Side-chain swaps in a minibinder against a 2Fe-2S ferredoxin

The target is a 2Fe-2S ferredoxin from Myxococcota.

Target sequence: MAIVRFKGYGETEVPVGSSILQAAQKIDAPEGYACGGVCACSTCHVYVTKGAELLRGQEEDEEDILDKAFDVRHNSRLGCQSTIEKDGEIEVEITRESLEAFENEHPEHRGKYTKRPVPNAESR

Starting binder sequence: NNMSFEEAVEKAIPIVKEKARDLVNLDEYESVIFLEPERKRAWVYFIGNAISINFRQKGDRLRAYLNLPEYGGFEFIFRVNGEFLELQ

Structure prediction before any mutation:
Amino acid sequence: MAIVRFKGYGETEVPVGSSILQAAQKIDAPEGYACGGVCACSTCHVYVTKGAELLRGQEEDEEDILDKAFDVRHNSRLGCQSTIEKDGEIEVEITRESLEAFENEHPEHRGKYTKRPVPNAESR
Amino acid sequence: NNMSFEEAVEKAIPIVKEKARDLVNLDEYESVIFLEPERKRAWVYFIGNAISINFRQKGDRLRAYLNLPEYGGFEFIFRVNGEFLELQ
């Protein structure tokens, strides 16, 4: 079993072999999954702030998608590709991109996780 | 001279900032660089604005990705010595 903590949303225990995305879904943390978790989009983009060594390594498919994600950092992962391989503690921050994608796909959750829309750029 | 990955990234950063200057002044923000030369990857985080530049060397090119919330994504192509080639 591994403990996965989502900053600001809670924590859960999941068995080895679970993905970070699956852990988020278990506690209804708002990690997006527009492509259904098949490594075809960046909407499950998270930052792994602790325990990255417990996760399956990044493959080229994941790297290619992450290159074009928003606010990519050295600890960026796709939650659907981040399979837990070892017991331990993992800390995760859901990215702004992922939260926005979640809210777009789940309109019943709109506004629960976002304070206000930023001014939109259509004036540009 | 063969330029190291780190040196090429350091040369490329100010070029990305300059070319983005009409859209965002990245020099206004403190930044942190994270380098993984063994993987040919680098990231520059701009504190306080949720913007980063991520660098990846693929083949004979150094690529920099900058995604601006209001303006979309930009891919800057450099030679592996940090010389700018084009924006896509």
């Amino acid at each position: 079993m591994a403990i996965v903590r989502f900053k600001g949303y809670g924590e859960t225990e999941v068995p080895v072999g679970s993905s970070i995305l699956q852990a988020a879904q278990k506690i209804d943390a708002p990690e997006g999954y527009a492509c259904g978790g098949v490594c075809a989009c960046s909407t499950c983009h998270v930052y792994v702030t602790k325990g990255a060594e417990l996760l399956r390594g990044q493959e080229e498919d994941e790297e290619d998608i992450l290159d074009k994600a928003f606010d990519v950092r050295h600890n960026s992962r796709l939650g659907c590709q981040s399979t837990i391989e070892k017991d331990g503690e993992i800390e995760v921050e859901i990215t702004r991109e992922s939260l926005e994608a979640f809210e777009n796909e789940h309109p019943e959750h709109r506004g629960k996780y976002t304070k206000r829309p930023v001014p939109n750029a259509e004036s540009r | 001279n063969n330029m190291s990955f780190e040196e090429a990234v350091e040369k490329a950063i100010p070029i990305v900032k300059e070319k983005a200057r009409d859209l965002v002044n990245l020099d206004e923000y403190e930044s942190v660089i994270f380098l993984e030369p063994e993987r040919k990857r680098a990231w520059v985080y701009f504190i306080g604005n949720a913007i980063s530049i991520n660098f990846r060397q693929k083949g004979d090119r150094l690529r920099a990705y900058l995604n601006l919330p209001e303006y979309g994504g930009f891919e800057f192509i450099f030679r592996v010595n940090g010389e700018f080639l084009e924006l896509q």

All structures and effects on binding described here are computer predictions, not laboratory measurements.

1. The first mutant swaps F to Y at binder position 34 and A to P at position 50, and predicted affinity is about unchanged. Although the pose shifts, either aromatic ring on strand 1 rests against target H74, and loop residue 50 still only grazes target D71. The starting design remains the baseline, the best design so far, from which each mutant is made.

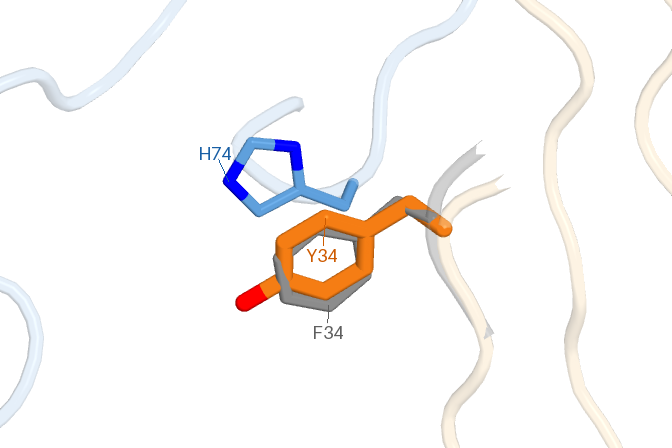
F to Y at position 34 beside target H74, with the old side chain gray, the new one orange and the target blue. Dashes in these pictures mark polar contacts in a single prediction; some don't hold up in repeat predictions, and the text doesn't count them.

2. With F to Q at position 34 and N to H at position 54, predicted affinity falls sharply. In the baseline, N54 on strand 3 hydrogen-bonds to the backbone of target D67 and lies against target V72. Histidine may be too bulky there, but the ring at 34 is also lost, and the mutant has no reliable pose to tell the effects apart.

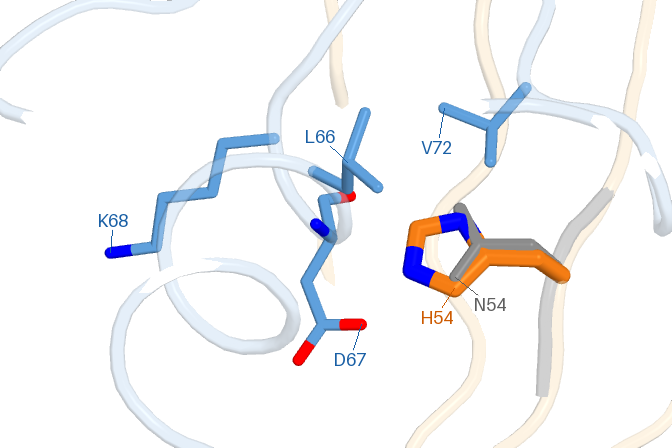
N to H at position 54, overlaid on the baseline pose near target D67 and V72.

3. Predicted affinity falls when F to K at position 34 accompanies N to H at position 67. Binder N67, on strand 4, hydrogen-bonds to the backbone of target K68 and touches target F70. The mutant's placement is uncertain, so a disturbed bond here and lost aromatic packing at target H74 are both possible causes.

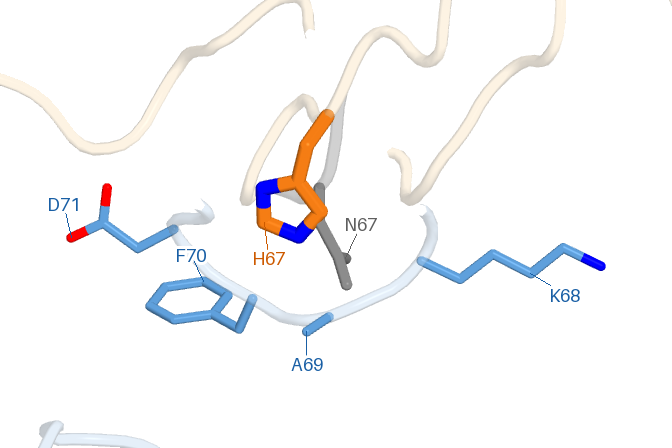
N to H at position 67 near target K68 and F70.

4. Swapping R to Y at position 56 and N to I at position 67 brings a large fall in predicted affinity. From strand 3, binder R56 forms salt bridges with E63, D64 and D67, an acidic helical patch on the target. No dependable pose emerges, but tyrosine cannot supply that charge, and the isoleucine side chain cannot hydrogen-bond.

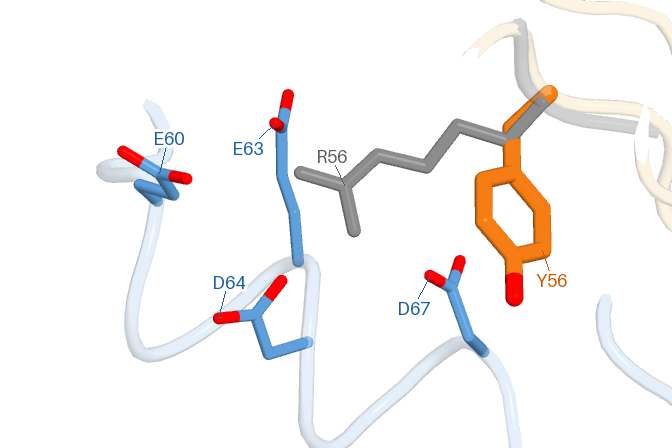
R to Y at position 56, overlaid on the baseline pose by target E63, D64 and D67.

5. This mutant carries A to E at position 50 and R to E at position 56, and predicted affinity falls steeply. Its binding mode is unresolved. Because binder A50 makes so little contact, the likelier cause is the charge reversal at 56, which would put a carboxylate among the target's acidic side chains.

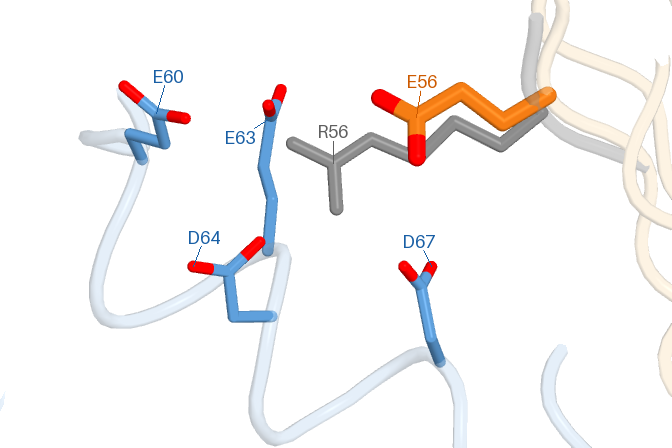
R to E at position 56, overlaid on the baseline pose by target E63, D64 and D67.

6. After A to H at position 50 and S to R at position 52, predicted affinity falls. The small binder S52, on strand 3, sits against target D71 and hydrogen-bonds to the backbone of target V72. Arginine may not fit so close to the target's main chain, although the mutant cannot be placed well enough to confirm this.

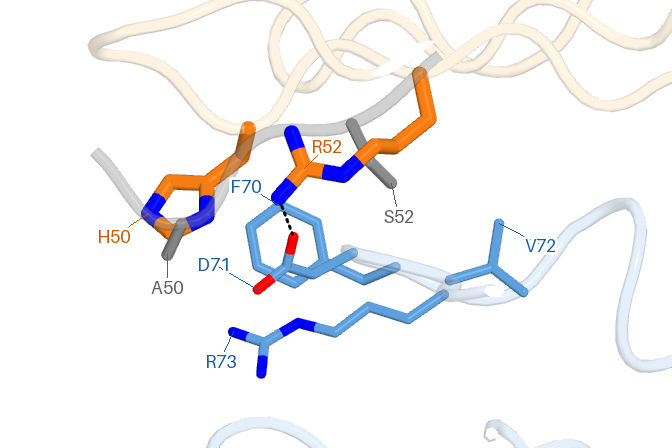
S to R at position 52 and A to H at position 50 near target D71 and V72.

7. Y to Q at position 65 is paired with Y to E at position 71, and predicted affinity falls far below the baseline. Binder Y65 on strand 4 lies against target D67 and K68, whereas binder Y71 on strand 5 has no lasting target contact. Lost packing at 65 is plausible, but without a trustworthy pose, an effect of 71 on the binder's fold or charge remains possible.

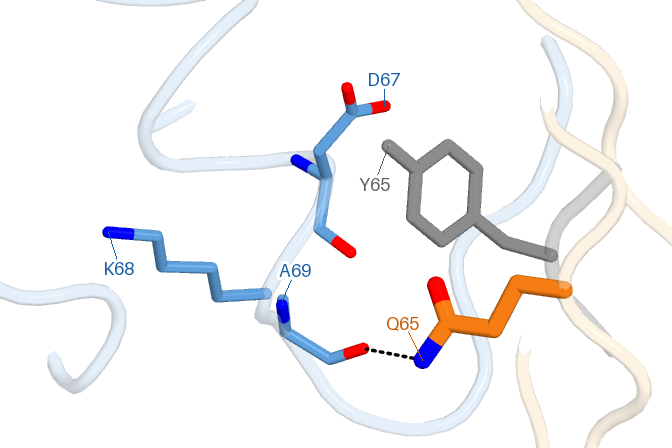
Y to Q at position 65 beside target D67 and K68.

8. Predicted affinity falls sharply with S to Y at position 52 and N to Y at position 67. Both original side chains are compact and hydrogen-bond to the target backbone, at V72 and K68 respectively. The mutant finds no convincing pose, perhaps because the large rings hold the binder's sheet away from that stretch.

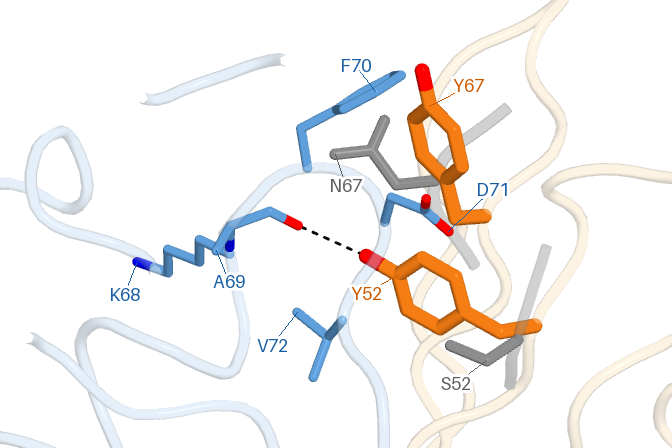
S to Y at position 52 and N to Y at position 67 along target K68 to V72.

9. With N to S at position 67 and G to R at position 73, predicted affinity rises. Binder S67 keeps the contact with target F70, adds one with D71, and bonds to the backbone of D71 instead of K68. On strand 5, where glycine had no steady contact, binder R73 takes over the bond to target K68.

Binder S52 trades its bond to target V72 for one to D71, and binder Y45 loses its bonds to target H74. The wider grip appears to outweigh these losses, and both swaps enter the baseline.

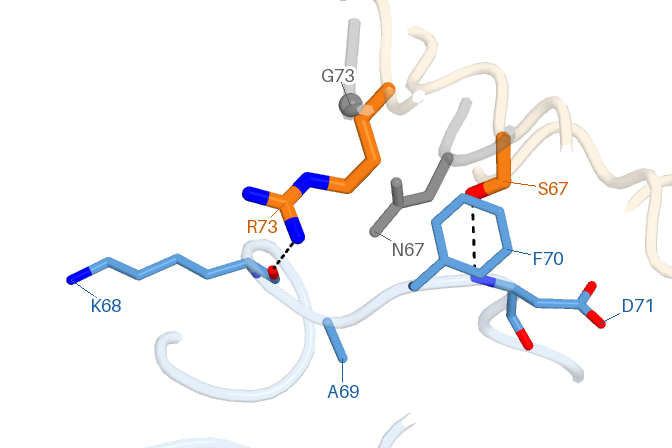
N to S at position 67 and G to R at position 73 along target K68 to D71.

10. Swapping S to L at position 67 and R to V at position 73 makes predicted affinity fall. Both new residues touch target K68 in a shifted pose, but their predecessors' hydrogen bonds to the target backbone are gone. Binder Y45 regains its bonds to target H74, apparently too little compensation. The result suggests that this exposed backbone prefers polar partners.

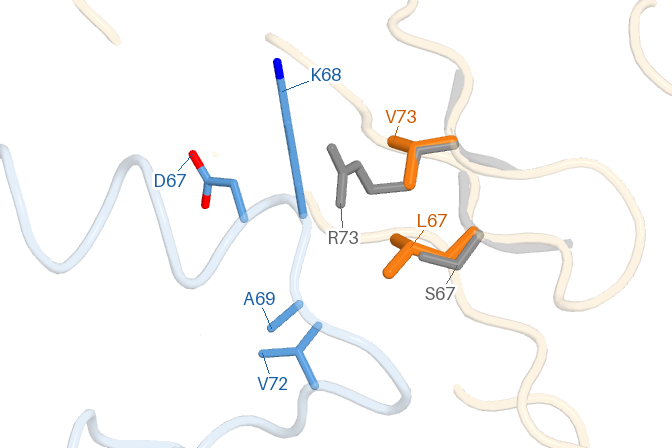
S to L at position 67 and R to V at position 73 near target K68, with the baseline binder overlaid on the new pose.

11. Predicted affinity rises on swapping N to R at position 49 and A to R at position 50. In this binder loop, residue 49 has no steady target contact before or after, while residue 50 moves from target P119 to target R96, a like charge. That pairing does not explain the gain, though restored hydrogen bonds from binder Y45 to target H74 and binder S52 to target V72 may contribute. Both arginines are carried forward.

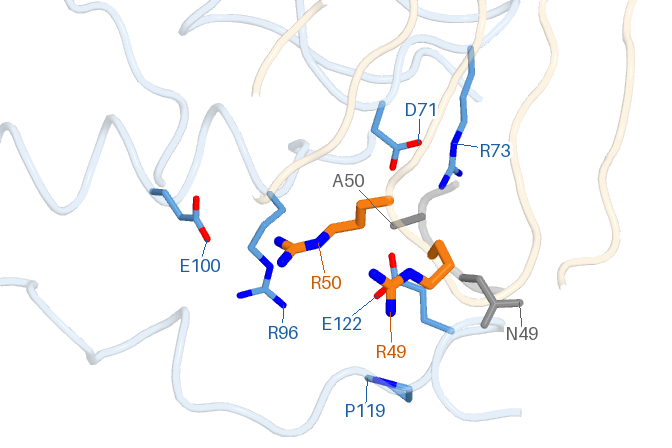
A to R at position 50 and N to R at position 49, with target R96, E100 and P119.

12. F to Y at position 34 and R to E at position 50 leave predicted affinity about level. The ring at 34 still meets target H74, and binder E50 replaces the like-charge pairing with a salt bridge to target R96. An exposed salt bridge may barely repay the cost of shedding water, which could explain the tie. The baseline stays as it is.

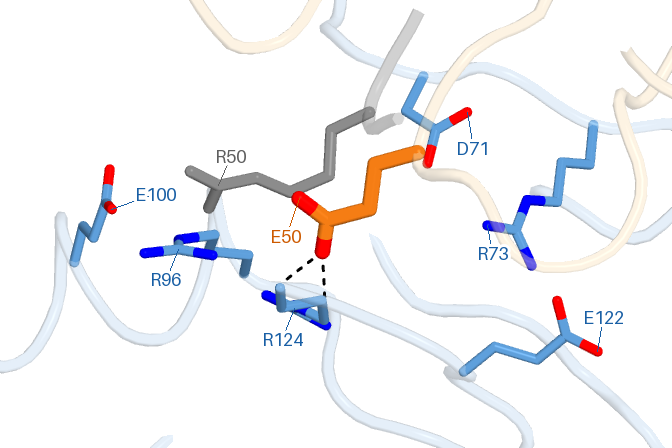
R to E at position 50 near target R96 and E100.

13. When Y to E at position 45 joins R to K at position 49, predicted affinity rises strongly. On strand 2, binder Y45 touches target R73 and hydrogen-bonds to target H74. Glutamate keeps these contacts, and also packs against H74 and bonds to its backbone. Binder K49 gains a backbone hydrogen bond with target R73, and binder R73 gains a bond to the backbone of target D67.

A carboxylate plausibly suits the target's arginine and histidine loop, although neither swap is tested alone. This mutant becomes the baseline.

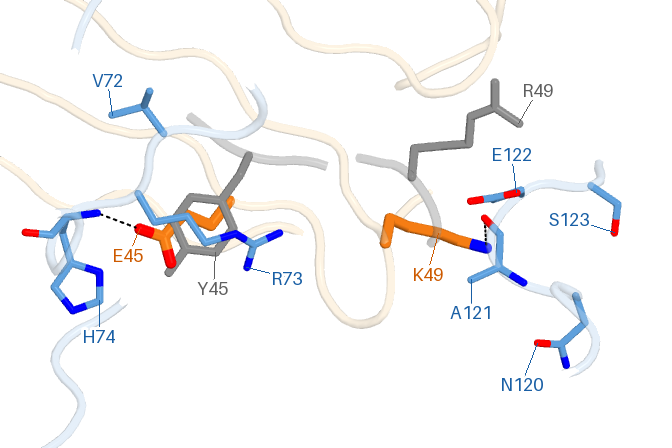
Y to E at position 45 and R to K at position 49 by target R73 and H74.

14. Predicted affinity holds steady with F to Y at position 34 and W to F at position 43. On strand 2, phenylalanine covers target V72, R73 and H74 as tryptophan does, but lacks its hydrogen bond to the backbone of target R73. Aromatic packing thus seems to matter more than that bond. Neither swap is kept.

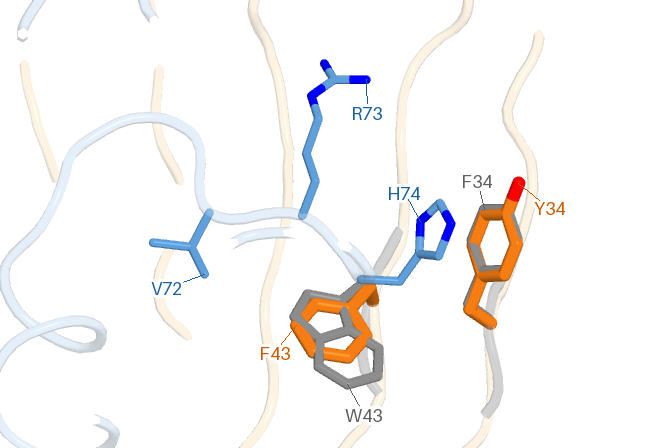
W to F at position 43 and F to Y at position 34 against target V72, R73 and H74.

15. E to Q at position 45 and S to H at position 67 produce a steep fall in predicted affinity. In a shifted pose, binder Q45 still hydrogen-bonds to target H74 but loses the packing and backbone bond there. Binder H67 touches target F70 but lets go of D71. Each site gives up a backbone anchor, so either swap could be responsible.

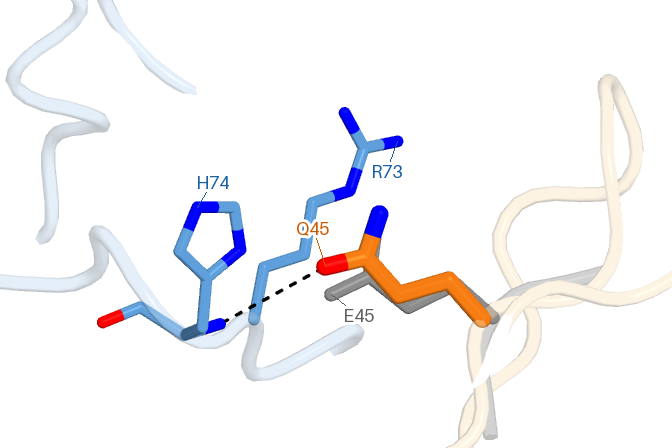
E to Q at position 45 beside target R73 and H74.

16. With V to W at position 24 and G to K at position 48, predicted affinity barely moves. Neither binder loop position has a steady target contact in the baseline. Now W24 leans on target R124, and K48 makes a backbone hydrogen bond with target N120. These contacts may add little because the target's tail is likely flexible, and the baseline is retained.

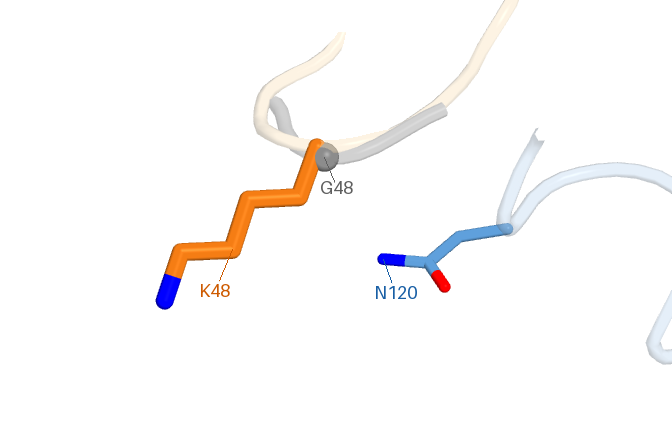
G to K at position 48 near target N120.

17. This mutant swaps K to F at position 49 and S to M at position 52, and predicted affinity falls greatly. In the baseline, binder K49 bonds with target R73, and binder S52 with target D71 and the V72 backbone. The new pose is uncertain, but methionine, like arginine and tyrosine earlier, may be too large for position 52.

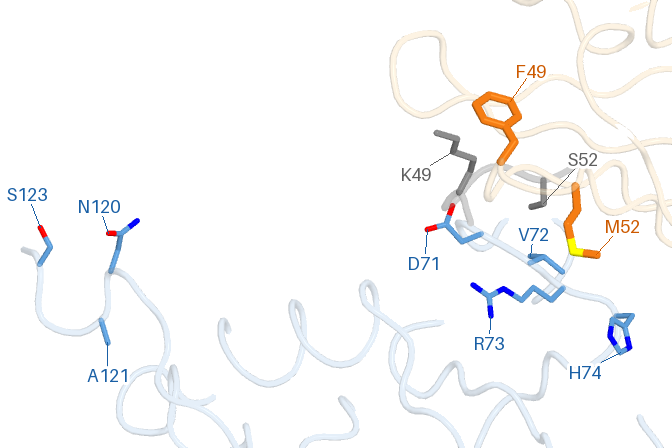
S to M at position 52 and K to F at position 49 near target D71, V72 and R73.

18. Predicted affinity falls after L to Q at position 23 and P to V at position 69. Binder P69, in a loop, rests on target F70, which valine only brushes, and binder S52 and S67 both lose their bonds to target D71. Proline may help shape this edge of the interface. Residue 23, in helix 1, has no steady target contact either way, but could affect the fold.

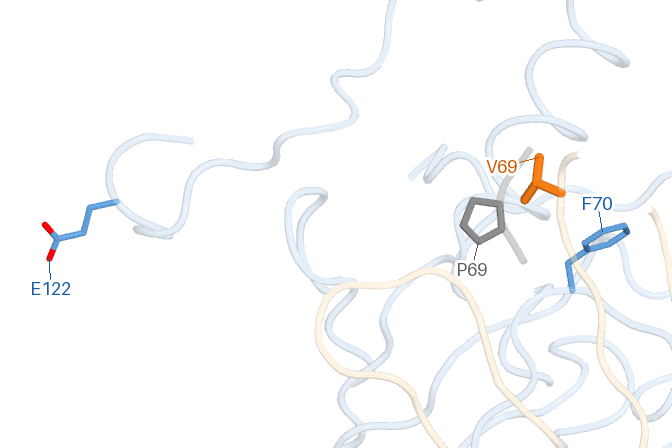
P to V at position 69 beside target F70.

19. For R to Y at position 41 and R to G at position 56, predicted affinity falls sharply. Binder R41 on strand 2 forms a salt bridge with target D67, which binder R56 also engages along with target E63 and D64. No reliable pose results, probably because the acidic patch loses both of these positive partners.

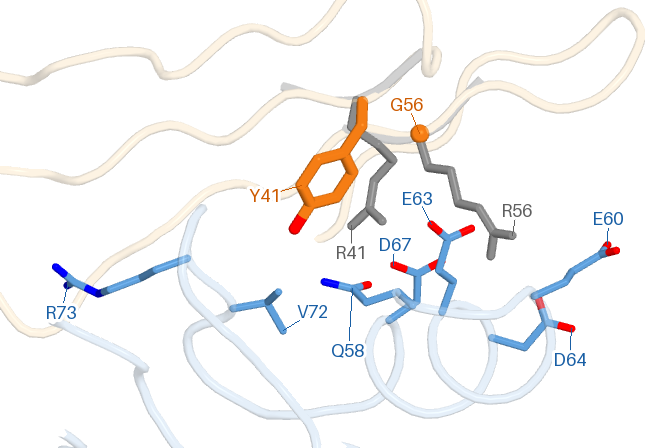
R to Y at position 41 and R to G at position 56, overlaid on the baseline pose by target E63, D64 and D67.

The best design overall is mutant 13, whose predicted affinity is far above that of the start and whose interface is modelled with confidence. It differs from the start in carrying E45, K49, R50, S67 and R73.

Final binder sequence: NNMSFEEAVEKAIPIVKEKARDLVNLDEYESVIFLEPERKRAWVEFIGKRISINFRQKGDRLRAYLSLPEYGRFEFIFRVNGEFLELQ

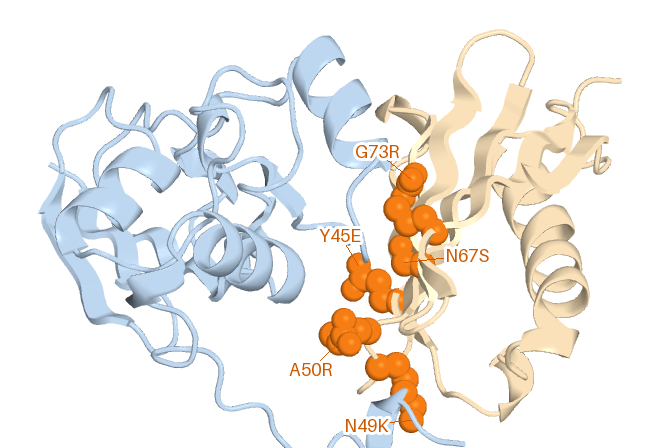
The final complex, with the target pale blue, the binder pale orange and side chains that differ from the start as orange spheres.

The predictions favor a binder that meets the target's acidic E60, E63, D64 and D67 with positive side chains, here R39, R41, R56 and K58, supported by binder N54 and Y65. Against the target loop from V72 to H74, they favor aromatic rings at binder positions 34 and 43 and glutamate at 45. Along target D67 to V72, they favor hydrogen bonds to the backbone, from small serines at binder positions 52 and 67 and a long arginine at 73, with proline at 69 against target F70. Binder position 50 tolerates either charge, and extra contacts with the target's tail bring no clear predicted gain.

Because the swaps come in pairs, these single-position preferences are inferences. On that basis, the changes to avoid are removing the positive charge at 56, putting bulky side chains at 52 or 67, replacing the interface rings at 34 or 65 with flexible polar groups, and exchanging backbone hydrogen bonds for hydrophobic contact alone.